The target was a nuclear transport factor 2 family protein from Pseudomonadota.

Target sequence: MSPMERMLAEHQCEKLIKRFAVLNDAGEYEQMVEMFAPEGAFARPSAPAELIQGRENILAAFKARPARISRHLISNILVDVTDANNATALSYVLLFTAEAGSNEAKPPYLLGRFRDRLECIDDQWLFVERLGTVDLSVQTII

Starting binder sequence: DRRRRREERRGGGADNFDVELAKREFKELADSGADLPPDASLPEKFEARRELSEEALDDAAGNPEARSELWDFIMFAFQ

This is the structural model for those sequences.
Amino acid sequence: MSPMERMLAEHQCEKLIKRFAVLNDAGEYEQMVEMFAPEGAFARPSAPAELIQGRENILAAFKARPARISRHLISNILVDVTDANNATALSYVLLFTAEAGSNEAKPPYLLGRFRDRLECIDDQWLFVERLGTVDLSVQTII
Amino acid sequence: DRRRRREERRGGGADNFDVELAKREFKELADSGADLPPDASLPEKFEARRELSEEALDDAAGNPEARSELWDFIMFAFQ
């Protein structure tokens, strides 16, 4: 795999990770589940042992959440491209939430990670596994 | 059964709302798949969890502090 091909794959995987957070915060769940392979799996950070498999089941899980305002801030994205069609990734996520109609974020603020397995299928990078955990719960920033 | 549990949580008005009981009942039902049949689909189970969360918050509407605490608890379960 050439250095240029690797760099492009890393960029595309990083873009997928960021776009997931943006679509999630926007409530664009139909678009978000298209980022998974058809039988891809997701584990919520709050329930890391509960694997949700398939786009239909993942969509239902996200649509079931009560209305809220959220901002997922993504950092420390490390993508490991193993070959032309396979990659893994680690990323950190900081989550601020508020009740719908409020601009005051409610503690606790959550710091977690995603561990991803990605495949390139028909020239499109997709999540085949996206596994979340909560590492820290932050009661107060100031 | 859910109706009876809601009446227990409502416990005689806003000042008597038992937020710790409400948290425990929500978690128990969410973890067990609500009162759905064992062969219910995952989408059906997730919709039931959504309904449970709405009912729990509605039951707490008369006590804003309890409702705020319950919202934090429920929202974590969906993270």

All structures here were computed, and each change in binding reflects how a prediction model rated that variant's interface, not a measurement.

The first design changed proline 43 to leucine and phenylalanine 46 to leucine, both in the binder's third helix. Pro43 had rested on the target's Glu56 and Ala60, and Phe46 on its Ile52, Ala60 and Ala61. Predicted affinity fell sharply. No reliable bound structure emerged, perhaps because neither leucine could reproduce a ring's fit against the target helix.

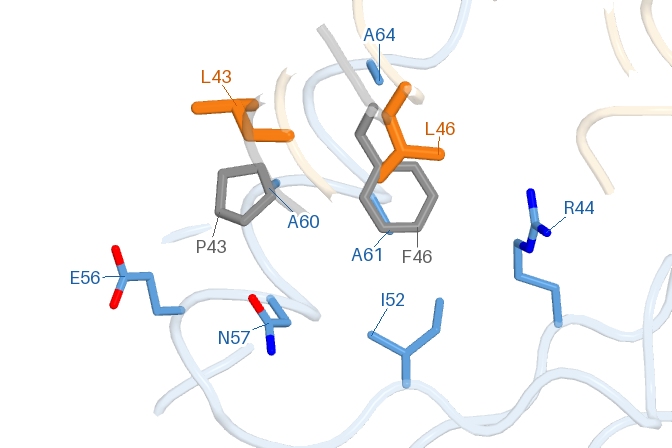
Proline 43 and phenylalanine 46 to leucine, with old side chains gray, new ones orange, and target residues, including Glu56 and Ala60, blue. Each close-up shows one of several predicted models, with close polar atoms joined by dashes; the text counts only contacts that most of the models share.

The starting design next received two swaps, leucine 42 to aspartate and proline 43 to histidine. Leu42 had lain against the target's Asn57, beside the proline's contacts. The result was a large predicted loss, with the binder's placement uncertain. A negative charge near the target's Glu56 may have been unfavorable, as may losing the proline.

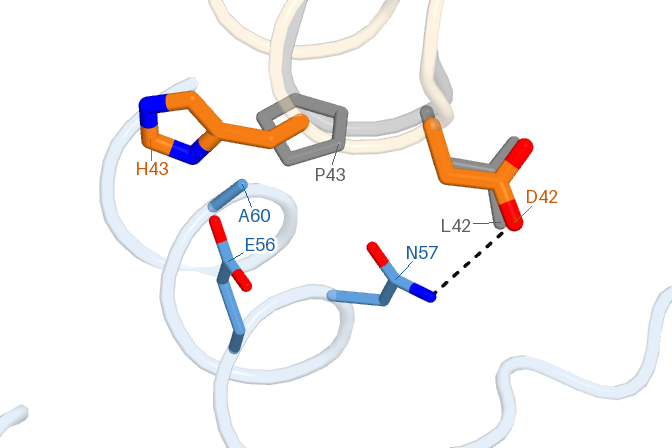
Leucine 42 to aspartate and proline 43 to histidine, near the target's Glu56, Asn57 and Ala60.

Arginine 50 to leucine came with two swaps in the fourth helix, isoleucine 74 to tyrosine and phenylalanine 78 to lysine. Arg50 had touched the target's Ala64, Ile74 had grazed Pro66, and Phe78 had covered Ala64, Arg65 and Pro66. Together these were expected to hurt badly. The model found no convincing arrangement, though repulsion between the new lysine and the target's Arg65 was one possible cause.

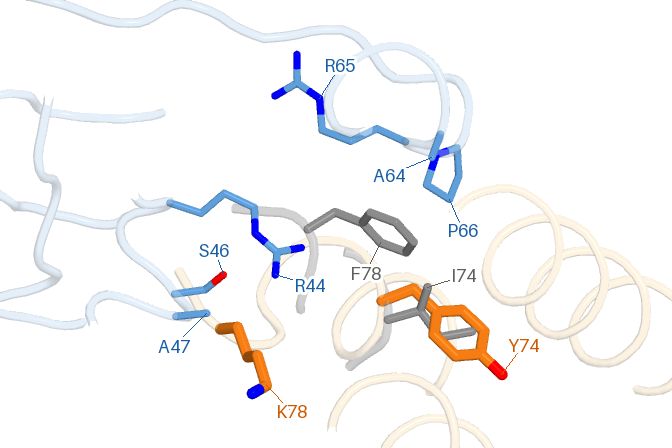
Isoleucine 74 to tyrosine and phenylalanine 78 to lysine, overlaid on the earlier pose near the target's Arg65 and Pro66.

Another design changed phenylalanine 46 to histidine and phenylalanine 76 to valine. The first ring had sat on the target's Ile52 and two alanines, the second on its Ser46 and Leu110. Predicted binding was greatly reduced, leaving no dependable complex to inspect. Shrinking two nonpolar contacts at once probably cost too much.

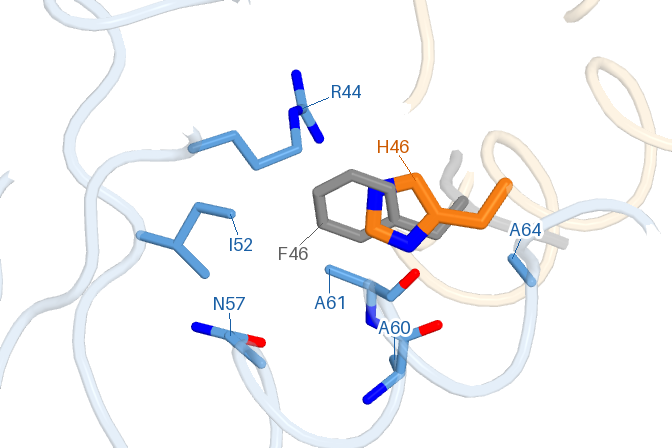
Phenylalanine 46 to histidine, facing the target's Ile52, Ala60 and Ala61.

Near the binder's C-terminus, the swaps were aspartate 72 to serine, phenylalanine 78 to asparagine and glutamine 79 to valine. Asp72 had formed a salt bridge with the target's Lys106, Phe78 had covered its residues 64 to 66, and Gln79 had hydrogen-bonded to Arg68 while touching Leu95 and Leu110. Predicted affinity increased, making this the current lead. Ser72 bonded to the backbone of the target's Pro107, and Asn78 rested on Arg65. Val79 packed on the target's Leu95 and Leu110 and made backbone hydrogen bonds with Ser46. A small hydrophobic side chain plausibly suited those leucines, although no swap was tested alone.

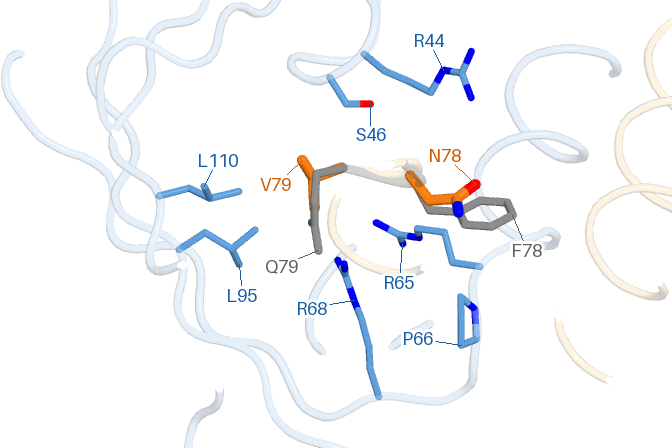
Phenylalanine 78 to asparagine and glutamine 79 to valine, near the target's Ser46, Arg65, Leu95 and Leu110.

On this lead, arginine 67 to tyrosine was paired with methionine 75 to valine. Arg67 had made a salt bridge with the target's Glu99, and Met75 had spanned Pro66, Arg68 and Thr97. Predicted binding was essentially unchanged, so the lead stayed. Tyr67 only brushed the target's Glu99 and Val75 reached only Thr97, suggesting that the lost contacts were dispensable.

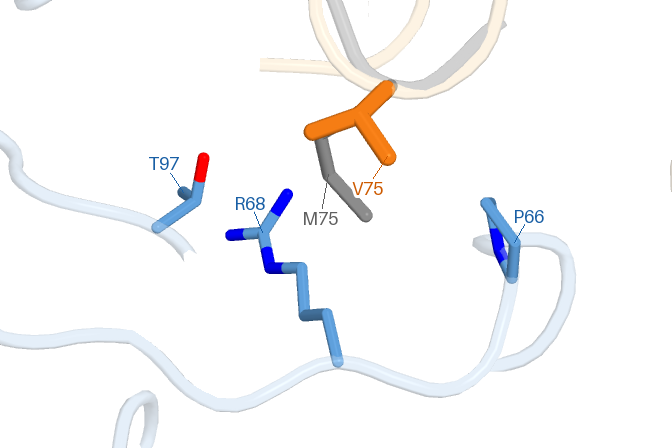
Methionine 75 to valine, beside the target's Pro66, Arg68 and Thr97.

Serine 68 to histidine and alanine 77 to leucine followed. Ser68 had hydrogen-bonded to the target's Lys106, and Ala77 through a backbone bond to Ser46. The pair brought a predicted loss. Leu77 kept its bond, while His68 bonded to the target's Glu99 and merely packed on Lys106. The binder's Trp71 lost contact with that lysine and Ser72 lost its bond, so the bulkier histidine may have disturbed its neighbors.

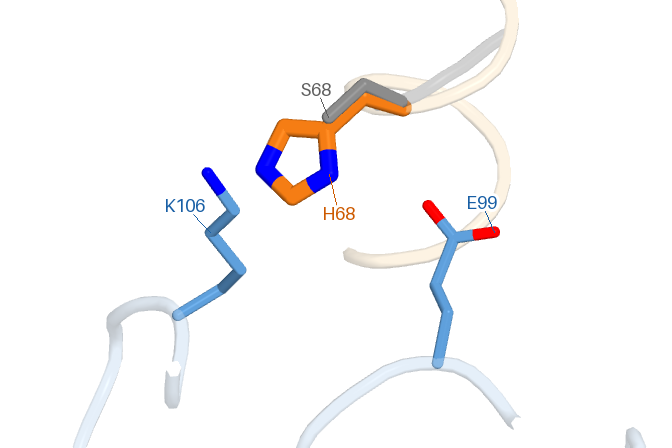
Serine 68 to histidine, with the target's Glu99 and Lys106.

The next swaps were phenylalanine 46 to methionine and arginine 67 to asparagine. In the current lead, Phe46 touched the target's Arg44, Ile52, Ala60, Ala61 and Ala64, and Arg67 paired with Glu99. Predicted affinity decreased. Met46 reached only the alanines, and Asn67 scarcely met the glutamate. Since that salt bridge had already seemed expendable, the missing ring was the likelier cause.

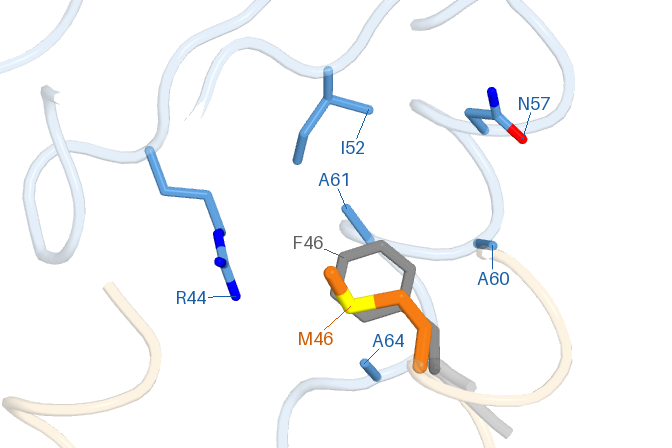
Phenylalanine 46 to methionine, among the target's Arg44, Ile52, Ala60, Ala61 and Ala64.

One design combined phenylalanine 46 to valine, arginine 50 to tyrosine and valine 79 to tyrosine. These replaced contacts with the target's Ile52 and alanine patch, with Ala64, and with Ser46 and the two leucines, respectively. A steep predicted loss followed, without a trustworthy bound structure. Valine may have been too small at 46, or tyrosine too large at 79.

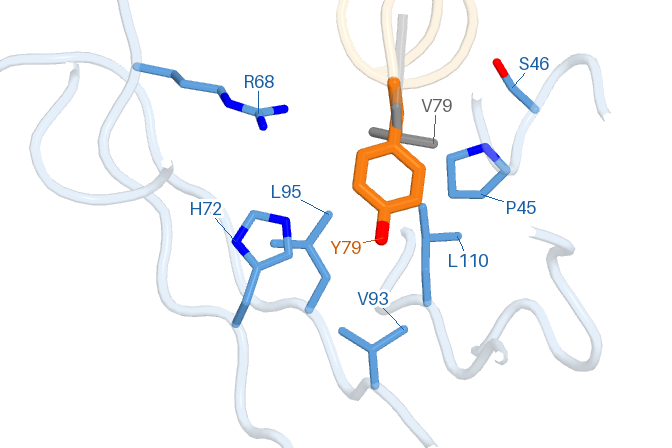
Valine 79 to tyrosine, near the target's Ser46, Leu95 and Leu110.

Leucine 42 to histidine, phenylalanine 46 to glutamate and phenylalanine 76 to tyrosine were tried together. Leu42 had touched the target's Asn57, Phe46 the patch around Ile52, and Phe76 both Pro108 and Leu110. This combination was expected to hurt. His42 kept its contact, Tyr76 added the target's Ser46 and Val134, and Glu46 formed a salt bridge with Arg44 but lost Ile52 and Ala64. The new charge pair apparently could not replace nonpolar packing.

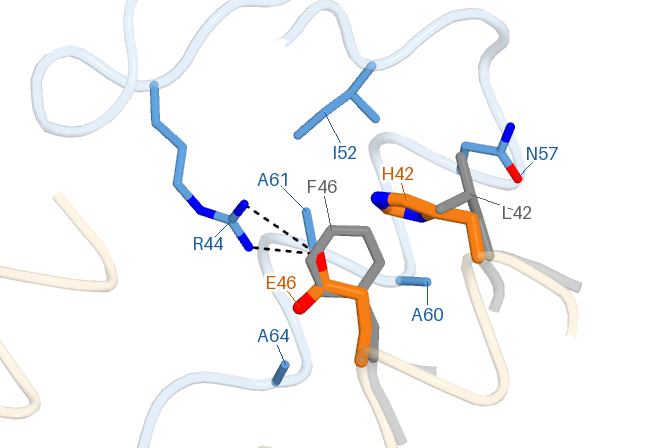
Leucine 42 to histidine and phenylalanine 46 to glutamate, near the target's Arg44, Ile52 and Asn57.

Lysine 45 to tyrosine accompanied phenylalanine 76 to glutamine. Lys45 had no lasting target contact, whereas Phe76 lay on the target's Pro108 and Leu110. Predicted binding improved, and this became the current lead. Tyr45 also stayed off the target, Gln76 touched only Pro108, and the binder's Asn78 picked up Pro66. These contacts did not readily explain the gain.

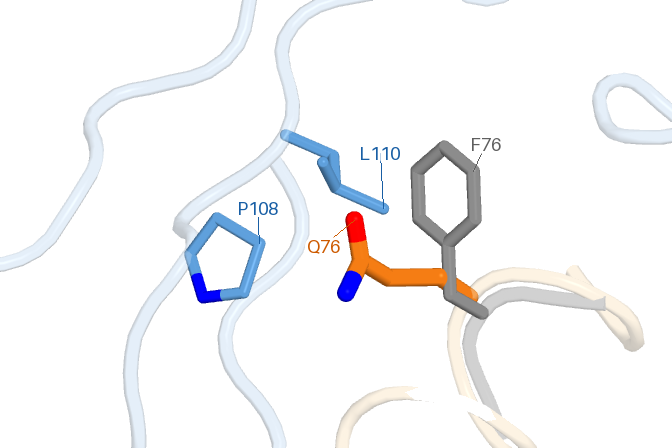
Phenylalanine 76 to glutamine, beside the target's Pro108 and Leu110.

The new lead received aspartate 18 to asparagine, in a loop with no regular target contact, and methionine 75 to glutamate, where methionine had touched the target's Pro66, Arg68 and Thr97. Predicted affinity held about level, and neither swap was kept. Glu75 gained a salt bridge with the target's Arg68 but gave up Pro66, perhaps an even trade.

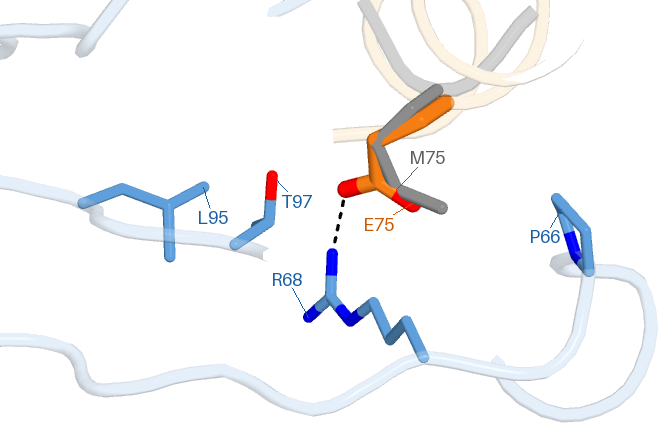
Methionine 75 to glutamate, with the target's Pro66, Arg68 and Thr97.

Tryptophan 71 to glutamine was then combined with valine 79 to serine. Trp71 had stretched across the target's Arg68, Thr97, Ala98, Glu99 and Lys106, while Val79 sat on Ser46, Leu95 and Leu110. Predicted binding was severely reduced. Gln71 packed only on the target's Glu99 and bonded to the Ala67 backbone. Ser79 kept the backbone bonds but lost the packing, suggesting that hydrogen bonds could not stand in for buried nonpolar surface.

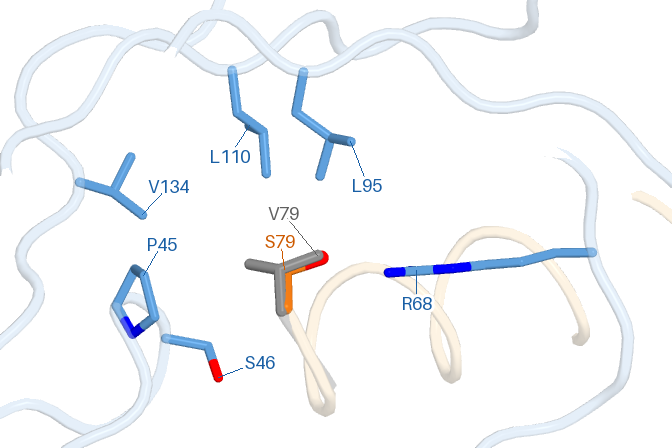
Valine 79 to serine, near the target's Ser46, Leu95 and Leu110.

Methionine 75 to glutamate returned at the site facing the target's Arg68, alongside arginine 3 to glutamate and leucine 21 to alanine, in the first two helices and off the interface. There was no clear predicted change, and the lead stood. Glu75 again seemed to exchange packing on the target's Pro66 for a salt bridge with Arg68.

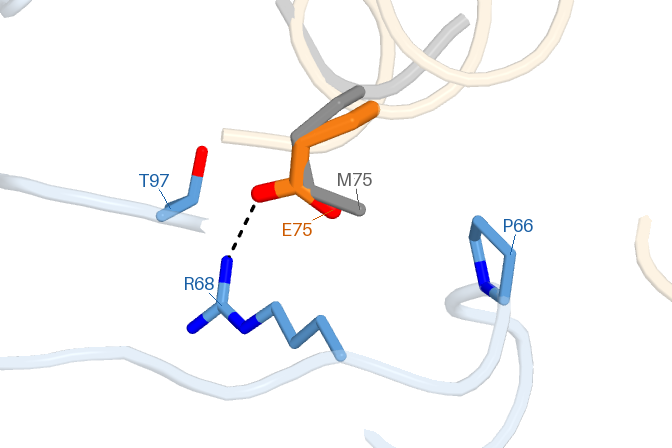
Methionine 75 to glutamate, facing the target's Pro66, Arg68 and Thr97.

Three conservative swaps came next: phenylalanine 46 to tyrosine, isoleucine 74 to valine and methionine 75 to leucine. Phe46 had covered the target's Ile52 patch, Ile74 had touched Pro66, and Met75 had also reached Arg68 and Thr97. Predicted affinity went down. Val74 and Leu75 preserved their contacts, but Tyr46 lost the target's Arg44 and Ile52, so even an added hydroxyl may have spoiled the fit.

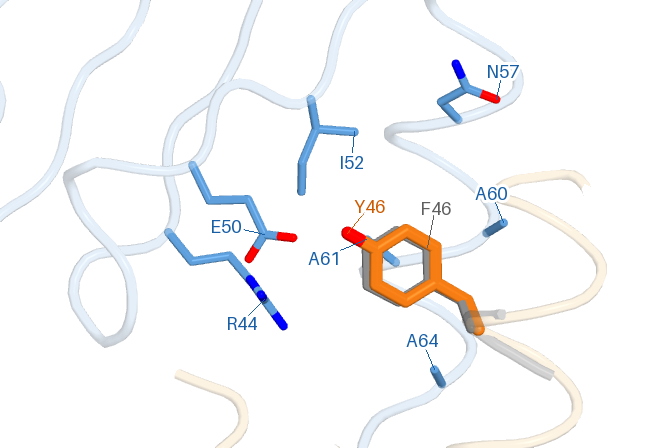
Phenylalanine 46 to tyrosine, near the target's Arg44, Ile52 and Ala60.

Another design carried leucine 42 to glutamine, serine 72 to valine and alanine 77 to serine. Leu42 had leaned on the target's Asn57, Ser72 now only skimmed Lys106 and Pro107, and Ala77 bonded to Ser46. The predicted effect was neutral, so the swaps were dropped. Gln42 added a hydrogen bond to the target's Asn57, Val72 packed on Lys106, and Ser77 kept the backbone bond. Losses nearby, including the binder's Met75 leaving Thr97, may have offset these gains.

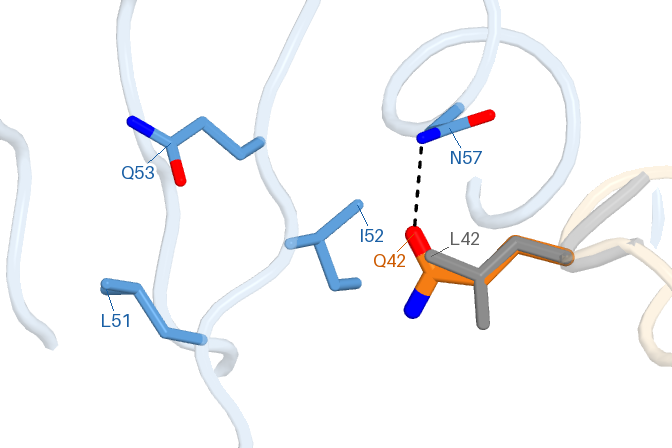
Leucine 42 to glutamine, beside the target's Ile52 and Asn57.

Leucine 21 to alanine and glycine 33 to arginine, both outside the interface, were joined to methionine 75 to glutamate, again replacing packing on the target's Pro66, Arg68 and Thr97. This gave a predicted gain and became the current lead. Glu75 paired with the target's Arg68, Trp71 bonded to the Ala67 backbone, and Asn78 gained a backbone hydrogen bond with Arg65. Glu75 had appeared twice without benefit, once with Ala21, so Arg33 may have contributed indirectly, though it made no steady target contact.

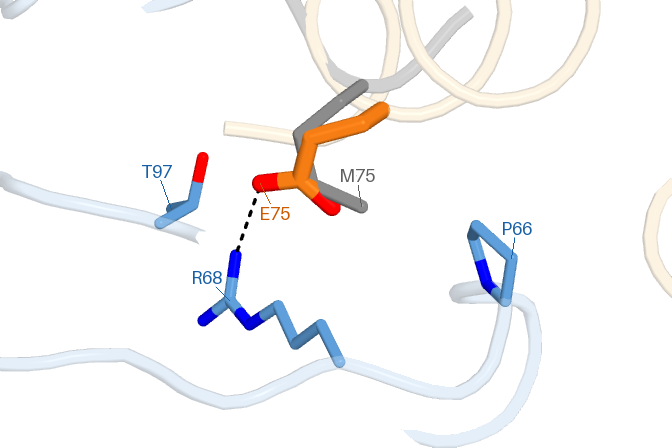
Methionine 75 to glutamate, shown with the target's Pro66, Arg68 and Thr97.

On that lead, phenylalanine 46 to leucine was paired with asparagine 78 to serine. Phe46 had touched the target's Arg44, Ile52 and three alanines, and Asn78 had packed on and bonded to Arg65. Predicted affinity dropped steeply. Leu46 held only the target's Ala60 and Ala61, and Ser78 lost the hydrogen bond. Once more, reduced coverage at position 46 was a likely cause.

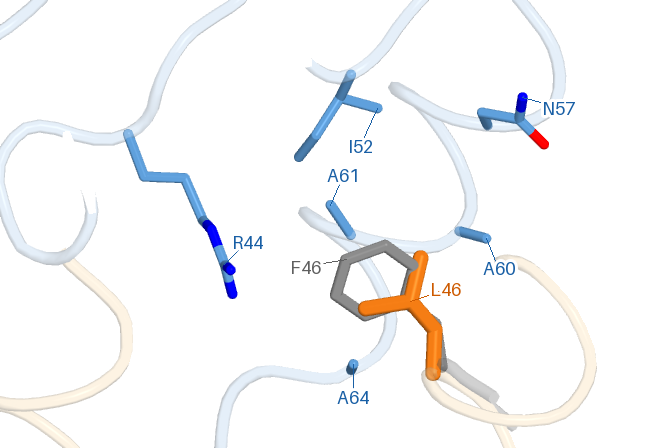
Phenylalanine 46 to leucine, among the target's Arg44, Ile52, Ala60, Ala61 and Ala64.

The best design therefore remained the lead carrying Ala21, Arg33, Tyr45, Ser72, Glu75, Gln76, Asn78 and Val79. Its modelled interface was confident, and its predicted binding was far better than at the start.

Final binder sequence: DRRRRREERRGGGADNFDVEAAKREFKELADSRADLPPDASLPEYFEARRELSEEALDDAAGNPEARSELWSFIEQANV

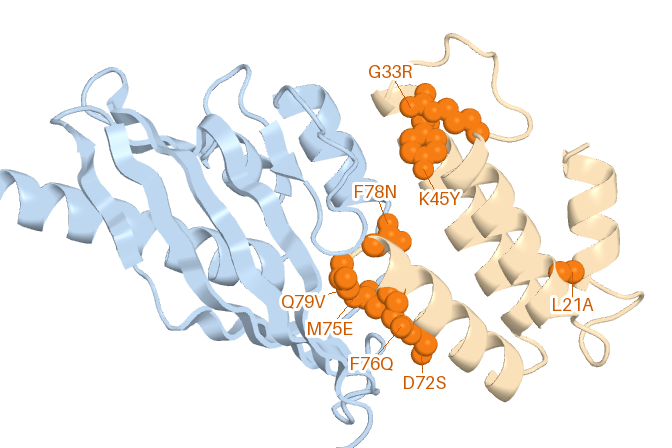
The final complex, with the target pale blue, the binder pale orange, and side chains that differ from the start as orange spheres.

For this target, the predictions favored three nonpolar anchors on the binder: phenylalanine at 46 over the target's Ile52, Arg44 and helical alanines, tryptophan at 71 across the stretch from Thr97 to Glu99 and Lys106, and compact valine at 79 against Leu95 and Leu110. The case for Phe46 was strongest, since every design replacing it fared worse, although always with other swaps present.

Around these anchors, the predictions favored keeping the binder's Pro43 against the target helix, a small Ser68 bonded to the target's Lys106, and backbone hydrogen bonds from positions 77 and 79 to its Ser46. Polar residues suited binder positions 75, 76 and 78, with glutamate facing the target's Arg68 and asparagine beside Arg65, while positions 67 and 72 appeared tolerant. What they disfavored was shrinking an anchor, enlarging positions 68 or 79 to an aromatic ring, or giving up an anchor's packing for a salt bridge or hydrogen bond.